# Fitting an antibody Fv to the helical face of an LprI domain

The binder covers a mostly helical surface of the lysozyme inhibitor LprI N-terminal domain-containing protein from Enhygromyxa salina. Acidic and basic side chains crowd one part of this surface, while methionine, isoleucine and small residues line another.

Target sequence: MTNRVSLSLALLLTTLTLTACGPSADDEAKMKEKMALETARAELMLNAPDCESLEVSLTEFKATNADKLASLDTWWVALGDGAKDKLIEANKAEWDRQSGAMIKASACSEALKAGL

Starting Fv: VH: EVKLHQSGAELVNPGASVKISCKAPGYGFNHNFIEWVKQRPGHGLEWIGEIRLKSGKANYNEKFKDKATFTADTSSNTAYMQLSSLTSDDSAVYYCAKDAFAYWGQGTTVTVSS VL: DIELTQSPSSMYASLGERVTITCKASQDVNDLLNWFQQKPGKSPKTLIYHSDILGDGVPSRFSGSGSGQDYSLIISSLEFEDMGIYYCLQHNSLPNTFGGGTKLELK

Structure prediction before any mutation:
Amino acid sequence: MTNRVSLSLALLLTTLTLTACGPSADDEAKMKEKMALETARAELMLNAPDCESLEVSLTEFKATNADKLASLDTWWVALGDGAKDKLIEANKAEWDRQSGAMIKASACSEALKAGL
Amino acid sequence: EVKLHQSGAELVNPGASVKISCKAPGYGFNHNFIEWVKQRPGHGLEWIGEIRLKSGKANYNEKFKDKATFTADTSSNTAYMQLSSLTSDDSAVYYCAKDAFAYWGQGTTVTVSS
Amino acid sequence: DIELTQSPSSMYASLGERVTITCKASQDVNDLLNWFQQKPGKSPKTLIYHSDILGDGVPSRFSGSGSGQDYSLIISSLEFEDMGIYYCLQHNSLPNTFGGGTKLELK
């Protein structure tokens, strides 16, 4: 979100912001929730003993968390690239860990790879 | 099977620039970072930096910040690395990699003539 | 920058032998350590991801272990095709850094 205000234009009909395109506090909280869910999913992938059990576990995970996943996806898709880049950068190590889980899961099917 | 395709070998003059491409598949598990790596004979592997394909956001190894410039074309899922002011130290094989180094391109050899 | 020290820098081993290659990081890399194999004239191939996750299509004789600063690549029974140079990489902290390599040769 870009909002440009000079001090002389600060009639305060605007807001703001610092858009340095940074994430808001609400964005940070949603990112924390997103990362927690993705970490839980990654643990299911890493600990699955075979492809059948993985598919069952992922299906149950999606069903159990359907509303939260949908809400976070809507938020993530709508998030501006500047804020998204900063959130990705702040969580890169954890997302790199998740890539390992996704690599293991992709051996089970391209469909699981595409759906993750 | 995930495949990264890099542009072909380059023979270039000292002081010139070269631009290497790396085409990635349009899918993956990642956050769309493409990694760039240099390998000189006898010198192992060095990380040059990375670029997020979707946004063009780049992180450079400070060692290469004045040598390499990354760009991306999101419509074709292609990353580019331009190497400038080439010297003999820049003669190397250059690799791209994807998904936190899980998949590698075939390499692009750059030879800077004497 | 995080330094990765591989040991040994080179070695000879016999077919069927168990081979262990180590990578020591100068600080904790939180298991974000990959192992690659590179054969002459070829690009690197990822063997192990995230310390102990086997790469796609990689034979089960390869395994990885370790945590914190100390990591190992293990080949349980060496095969002819395992000759090459093995590298570790940390991707926990930028800049991403590689170990110096371990050249593995068959007797």

Numbering is sequential along each chain. Binder residues are always marked heavy or light, and all others belong to the target. Every structure and outcome here comes from computation, with no affinity ever measured.

## Mutant 1

The mutations are heavy S to A at position 55 and light I to L at position 53. Heavy S55 hydrogen-bonds to target D85, and light I53 rests against L46 and G100.

The pair is predicted to weaken binding greatly, so the starting design stays. No reliable binding pose emerges. Alanine lacks serine's hydroxyl, a plausible cost, but the reshaped light side chain could also contribute.

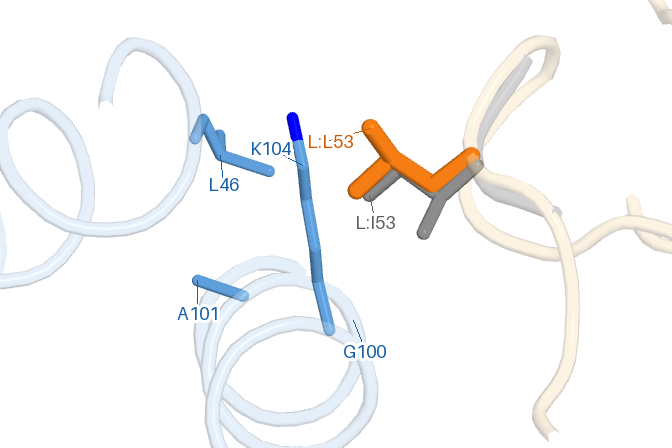
Light I to L at position 53, overlaid on the earlier pose near target L46 and G100, with the old side chain gray, the new one orange and target residues blue. Each close-up shows one of several predicted models, with close polar atoms joined by dashes; the text follows the consensus of the predictions, so the two can differ.

## Mutant 2

Heavy A to I at position 100 comes with light N to Y at position 96. The alanine touches target D96, while the asparagine has no stable partner.

This is predicted to strengthen binding and becomes the best design so far. Heavy I100 reaches both D96 and S99, and light Y96 hydrogen-bonds to K92 and D96. Both larger residues probably fill spare room, outweighing losses such as light H91's hydrogen bond to D96.

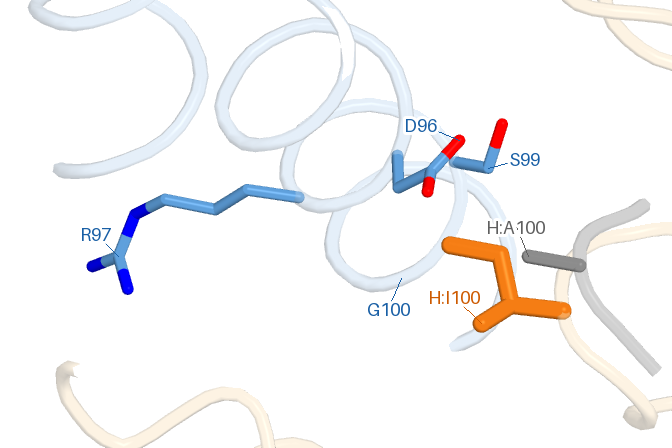
Heavy A to I at position 100, beside target D96 and S99.

## Mutant 3

This mutant combines heavy H to N at position 31, light N to E at position 30 and light L to K at position 94. Heavy H31 lies against W95, light N30 has no lasting contact, and light L94 grazes E89.

Binding is predicted to weaken, and none is kept. Light K94 forms a salt bridge with E89, but light E30 finds no partner and heavy N31 only brushes W95. Heavy F33 also loses I88, and light Y96 its bond to D96, which may outweigh the new bridge.

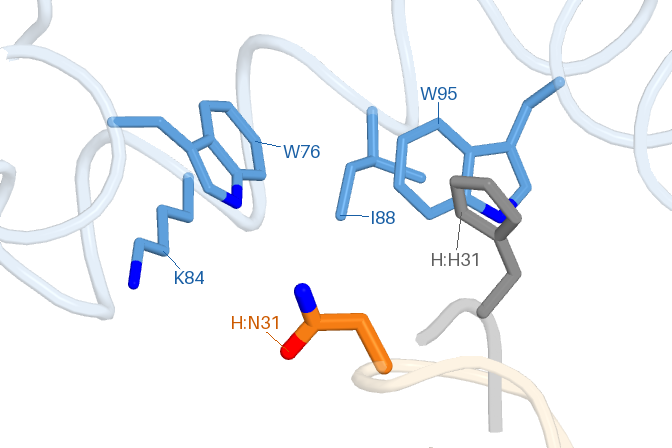
Heavy H to N at position 31 near target I88 and W95, with the old binder overlaid on the new pose.

## Mutant 4

The heavy chain takes F to Q at positions 29 and 33 and K to A at position 57, alongside light L to W at position 32. Heavy F29 contacts M102, S106 and K113, heavy F33 covers I88 and K92, heavy K57 touches D85, and light L32 meets A93 and R97.

The set is predicted to weaken binding and is dropped. Heavy Q29 loses steady contact and heavy Q33 only skims the surface, while heavy A57 keeps D85 and light W32 keeps R97. Trading two well-packed rings for polar amides is the likeliest cost.

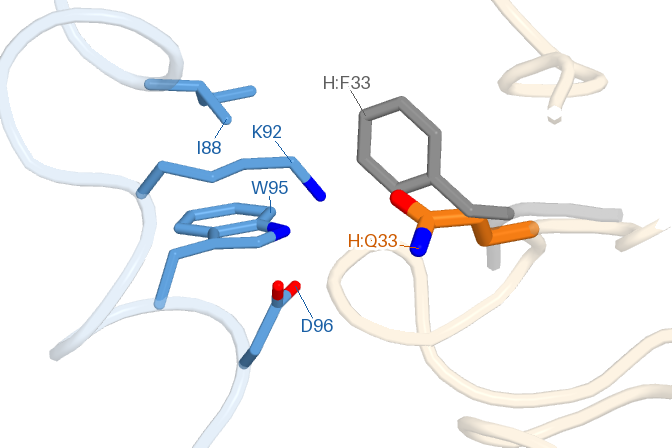
Heavy F to Q at position 33, with target I88, K92, W95 and D96.

## Mutant 5

Heavy K to F at position 57 joins light N to Y at position 92. The lysine rests on D85, and the asparagine brushes A93.

These are predicted to weaken binding, so neither carries forward. Each ring makes the same contact as the residue it replaces, leaving the decline unexplained.

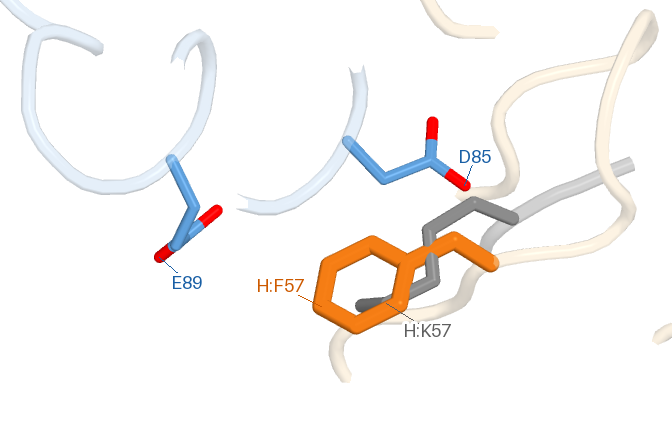
Heavy K to F at position 57, near target D85 and E89.

## Mutant 6

All the mutations are in the light chain: Y to F at position 49, D to G at position 56, L to I at position 94 and Y to W at position 96. Light Y49 contacts I103, light D56 and L94 graze A107 and E89 respectively, and light Y96 hydrogen-bonds to K92 and D96.

Predicted binding weakens, and the mutant is set aside. In a shifted pose, light F49 keeps I103, light G56 and I94 lack stable contacts, and light W96 simply leans on K92. The missing tyrosine hydrogen bonds may be part of the cost.

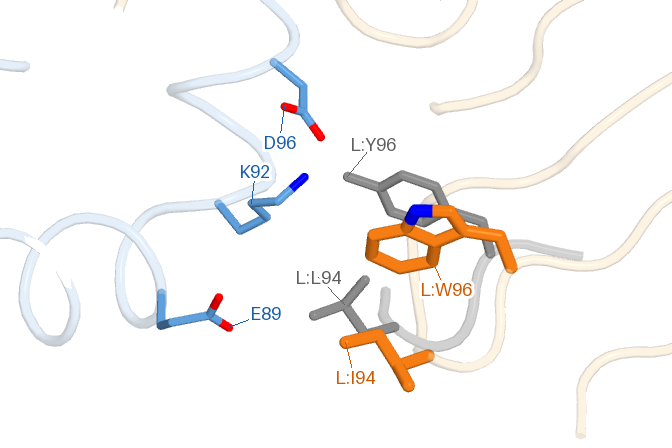
Light Y to W at position 96 and L to I at position 94, with target E89, K92 and D96.

## Mutant 7

Here heavy F to L at position 29 and I to E at position 100 accompany light Y to R at position 49. Heavy F29 touches M102, S106 and K113, heavy I100 touches D96 and S99, and light Y49 touches I103.

The combination is predicted to weaken binding sharply and is discarded. Without a dependable pose, the cause is conjecture: glutamate may repel D96, and arginine may suit nonpolar I103 poorly.

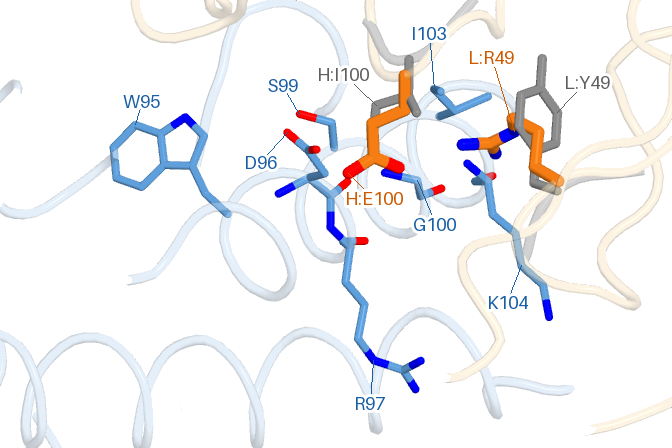
Heavy I to E at position 100 and light Y to R at position 49, overlaid on the earlier pose near target D96, S99 and I103.

## Mutant 8

Heavy S to W at position 55 is paired with light L to H at position 94. The serine touches D81 and hydrogen-bonds to D85, while the leucine just reaches E89.

Weaker binding is predicted, so mutant 2 remains the best design so far. Heavy W55 spreads over D81, K84 and D85, and light H94 has no stable contact. The pose moves, separating heavy F33 from I88 and K92 and breaking heavy E50's salt bridge to K92. The bulky indole may be displacing the Fv.

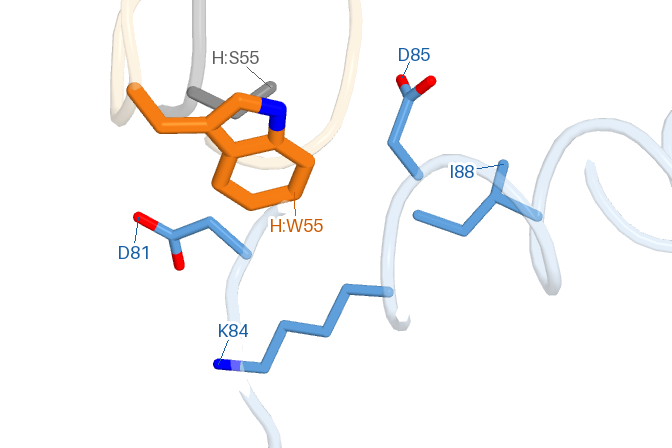
Heavy S to W at position 55, beside target D81, K84 and D85.

## Mutant 9

The heavy chain receives H to N at position 31, F to Y at position 33, K to F at position 57 and Y to P at position 103. Beforehand, heavy H31 contacts W95, heavy F33 covers I88 and K92, heavy K57 meets D85, and heavy Y103 has no stable partner.

Together they are predicted to strengthen binding, and all carry forward. Heavy Y33 keeps the ring's packing and adds a hydrogen bond to E89. Heavy F57 spans D85 and E89, heavy N31 makes a backbone hydrogen bond with S99, and heavy P103 remains unengaged. Since heavy N31 and F57 also occur in rejected mutants, the new hydroxyl is an appealing explanation, though it is not tested alone.

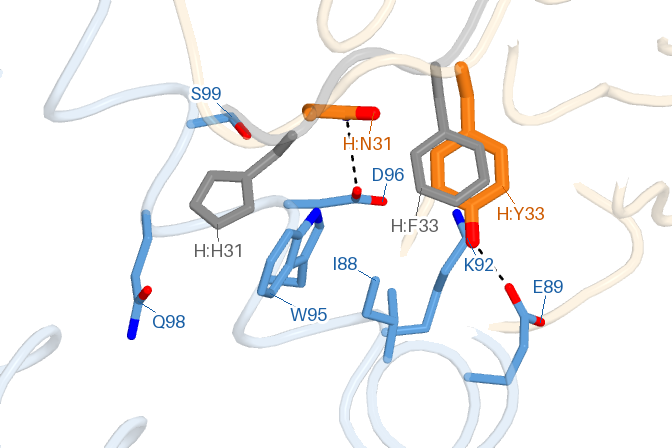
Heavy F to Y at position 33 and H to N at position 31, with target I88, E89, K92 and S99.

## Mutant 10

The mutations are heavy F to L at position 29 and F to P at position 57. The first ring lies on M102 and S106, the second on D85 and E89.

They are predicted to weaken binding greatly, so both phenylalanines stay. Heavy L29 contacts S99, M102 and I103, while heavy P57 retains only D85. Heavy R52 loses I88, and light N30 loses a backbone hydrogen bond with R97. Proline may distort CDR-H2, although the leucine could share the blame.

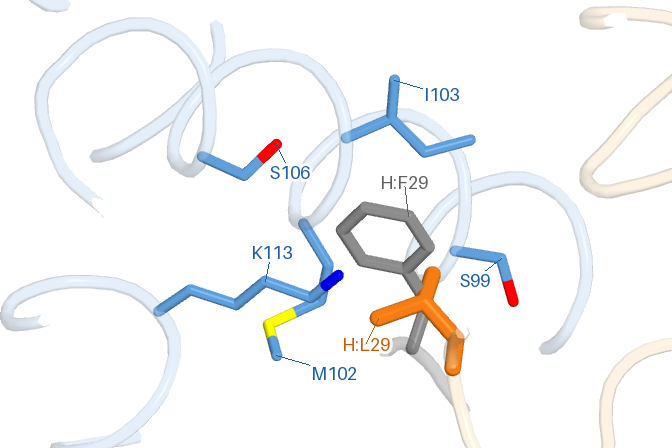
Heavy F to L at position 29, near target S99, M102, I103 and S106.

## Mutant 11

Heavy N to G at position 31 accompanies light N to Q at position 30. These asparagines make backbone hydrogen bonds with S99 and R97 respectively.

Predicted binding is essentially unchanged, and mutant 9 stays. Light Q30 preserves the R97 bond, whereas heavy G31 loses S99, suggesting that this contact is dispensable.

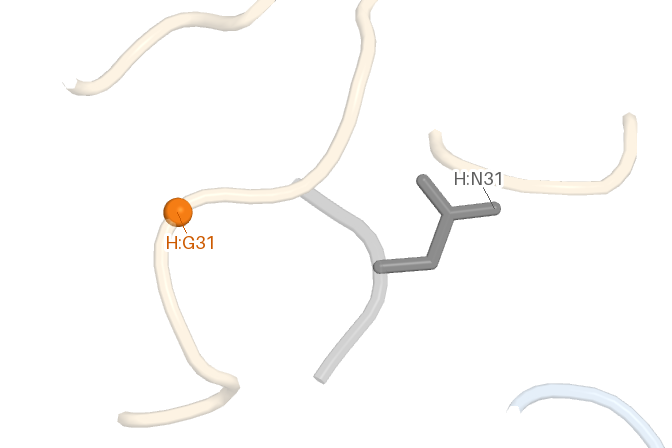
Heavy N to G at position 31, with the old binder overlaid on the new pose.

## Mutant 12

Heavy A to V at position 102 comes with light L to K at position 94. The alanine only grazes I103, as the leucine does E89.

The pair is predicted to strengthen binding, giving a new best design so far. Heavy V102 settles against I103 and light K94 forms a salt bridge with E89. Elsewhere, heavy N31 gains W95 and light I53 loses L46. Each mutation plausibly turns a marginal contact into a chemically matched one, though mutant 3 shows that this bridge does not guarantee a gain.

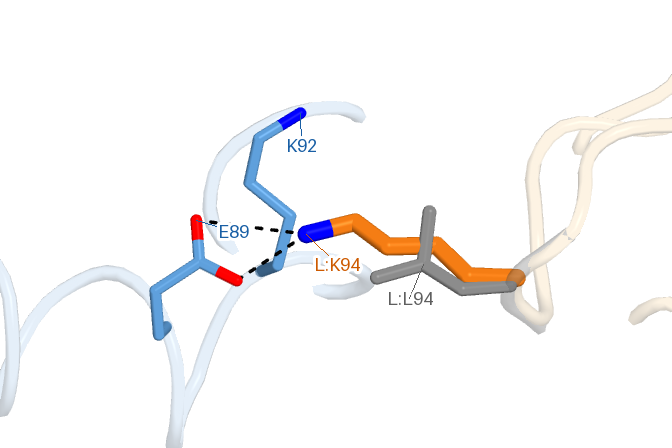
Light L to K at position 94, beside target E89 and K92.

## Mutant 13

This mutant has heavy I to M at position 100 and light Y to M at position 49. The isoleucine contacts D96, S99 and I103. The tyrosine covers G100 and I103 and hydrogen-bonds to the K104 backbone.

Binding is predicted to weaken sharply, and both mutations are dropped. Heavy M100 keeps only D96 and S99, light M49 has no lasting contact, and heavy V102 also leaves I103. The flexible methionines apparently fail to maintain the packing around that residue.

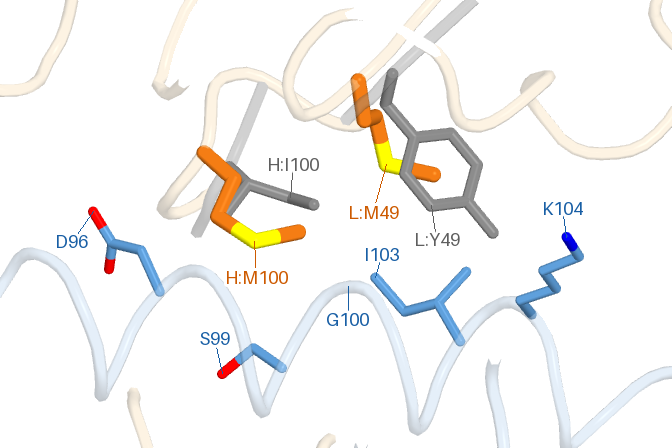
Heavy I to M at position 100 and light Y to M at position 49, with target D96, G100, I103 and K104.

## Mutant 14

Heavy S to D at position 55 joins light H to F at position 91. The serine touches D81 and hydrogen-bonds to D85, and the histidine hydrogen-bonds to D96.

A large weakening is predicted, leaving mutant 12 in place. No trustworthy pose is found. Aspartate would probably be repelled by D81 and D85, and phenylalanine cannot replace the histidine's hydrogen bond, so either could be responsible.

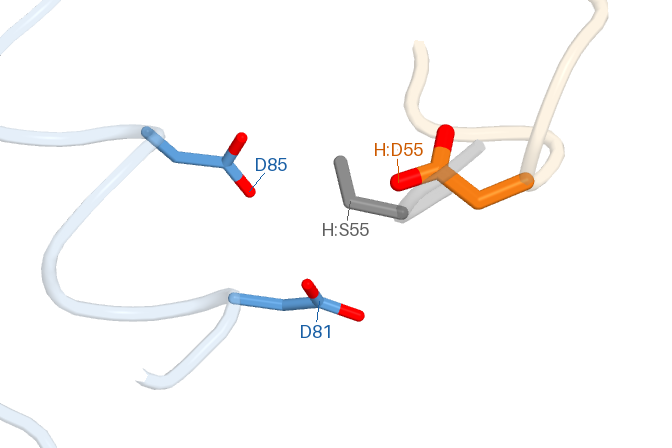
Heavy S to D at position 55, near target D81 and D85.

## Mutant 15

Heavy K to E at position 54 and D to G at position 99 come with light N to E at position 30. Heavy K54 sits near the similarly charged K84, heavy D99 has no stable target contact, and light N30 makes a backbone hydrogen bond with R97.

This is predicted to strengthen binding, and all are kept. Heavy E54 brushes D81, light E30 forms a salt bridge with R97, and heavy G99 stays unengaged. Heavy N30 gains M102 as heavy F29 loses I103. Better charge matching is the likely reason, although glycine may also alter CDR-H3.

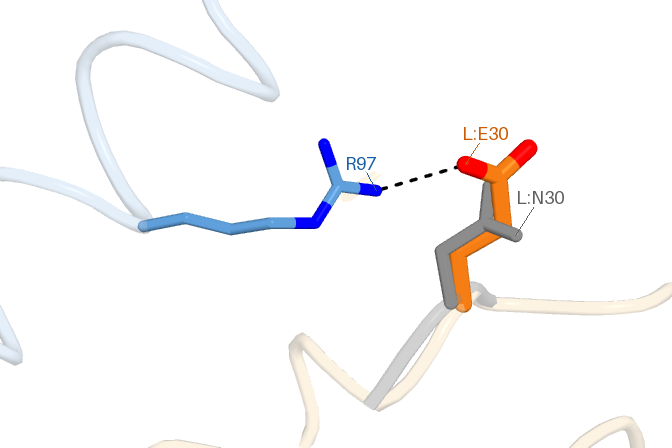
Light N to E at position 30, beside target R97.

## Mutant 16

Heavy Y to F at position 33 is combined with light Y to W at position 49. Heavy Y33 covers I88 and K92 and hydrogen-bonds to E89. Light Y49 lies on G100 and I103 and hydrogen-bonds to the backbones of G100 and K104.

The mutant is predicted to weaken binding greatly and is rejected. The pose shifts, leaving heavy F33 just grazing D85 and light W49 against L46, R97 and G100. Losing both hydroxyls while adding bulk probably unseats the interface.

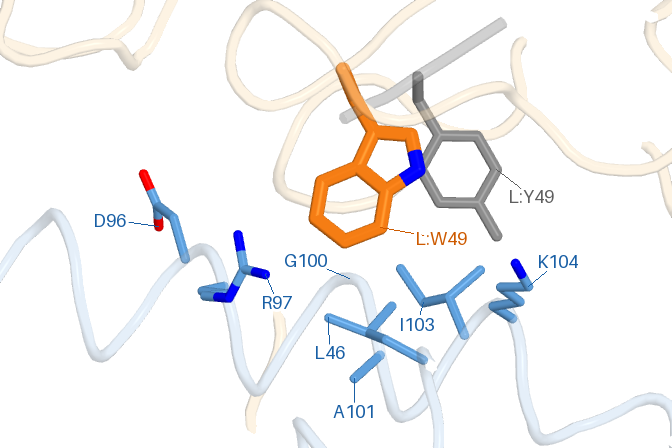
Light Y to W at position 49, with target L46, R97, G100, I103 and K104.

## The resulting design

Mutant 15 is the best overall, and it includes the mutations of mutants 2, 9 and 12. Its interface is modelled with confidence, and it is predicted to bind far more strongly than the starting Fv.

Final Fv: VH: EVKLHQSGAELVNPGASVKISCKAPGYGFNNNYIEWVKQRPGHGLEWIGEIRLESGFANYNEKFKDKATFTADTSSNTAYMQLSSLTSDDSAVYYCAKGIFVPWGQGTTVTVSS VL: DIELTQSPSSMYASLGERVTITCKASQDVEDLLNWFQQKPGKSPKTLIYHSDILGDGVPSRFSGSGSGQDYSLIISSLEFEDMGIYYCLQHNSKPYTFGGGTKLELK

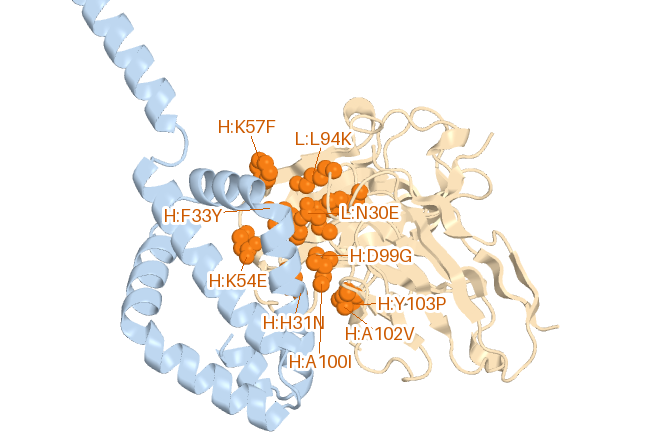
The whole final complex, with the target pale blue, the binder pale orange and side chains that differ from the start as orange spheres.

## What this target wants

On the charged stretch, the predictions favor complementary partners: heavy R52 and a small hydrogen-bonding heavy S55 for D85, light K94 for E89, heavy E50 for K92, light H91 for D96, and light E30 for R97. They also favor tyrosine at heavy 33, light 49 and light 96, where it hydrogen-bonds to E89, the backbone at G100 and K104, and K92 respectively.

For the less polar patch, the preferred design keeps heavy F29 against M102 and surrounds I103 with branched heavy I100 and the ring of light Y49.

The predictions disfavor mutants that put acids at heavy 55 or 100, tryptophan at heavy 55 or proline at heavy 57, or that replace heavy F29 or the interface tyrosines. These preferences are inferred from grouped mutations, and context matters: every mutation in the rejected mutant 3 ends up in the final design.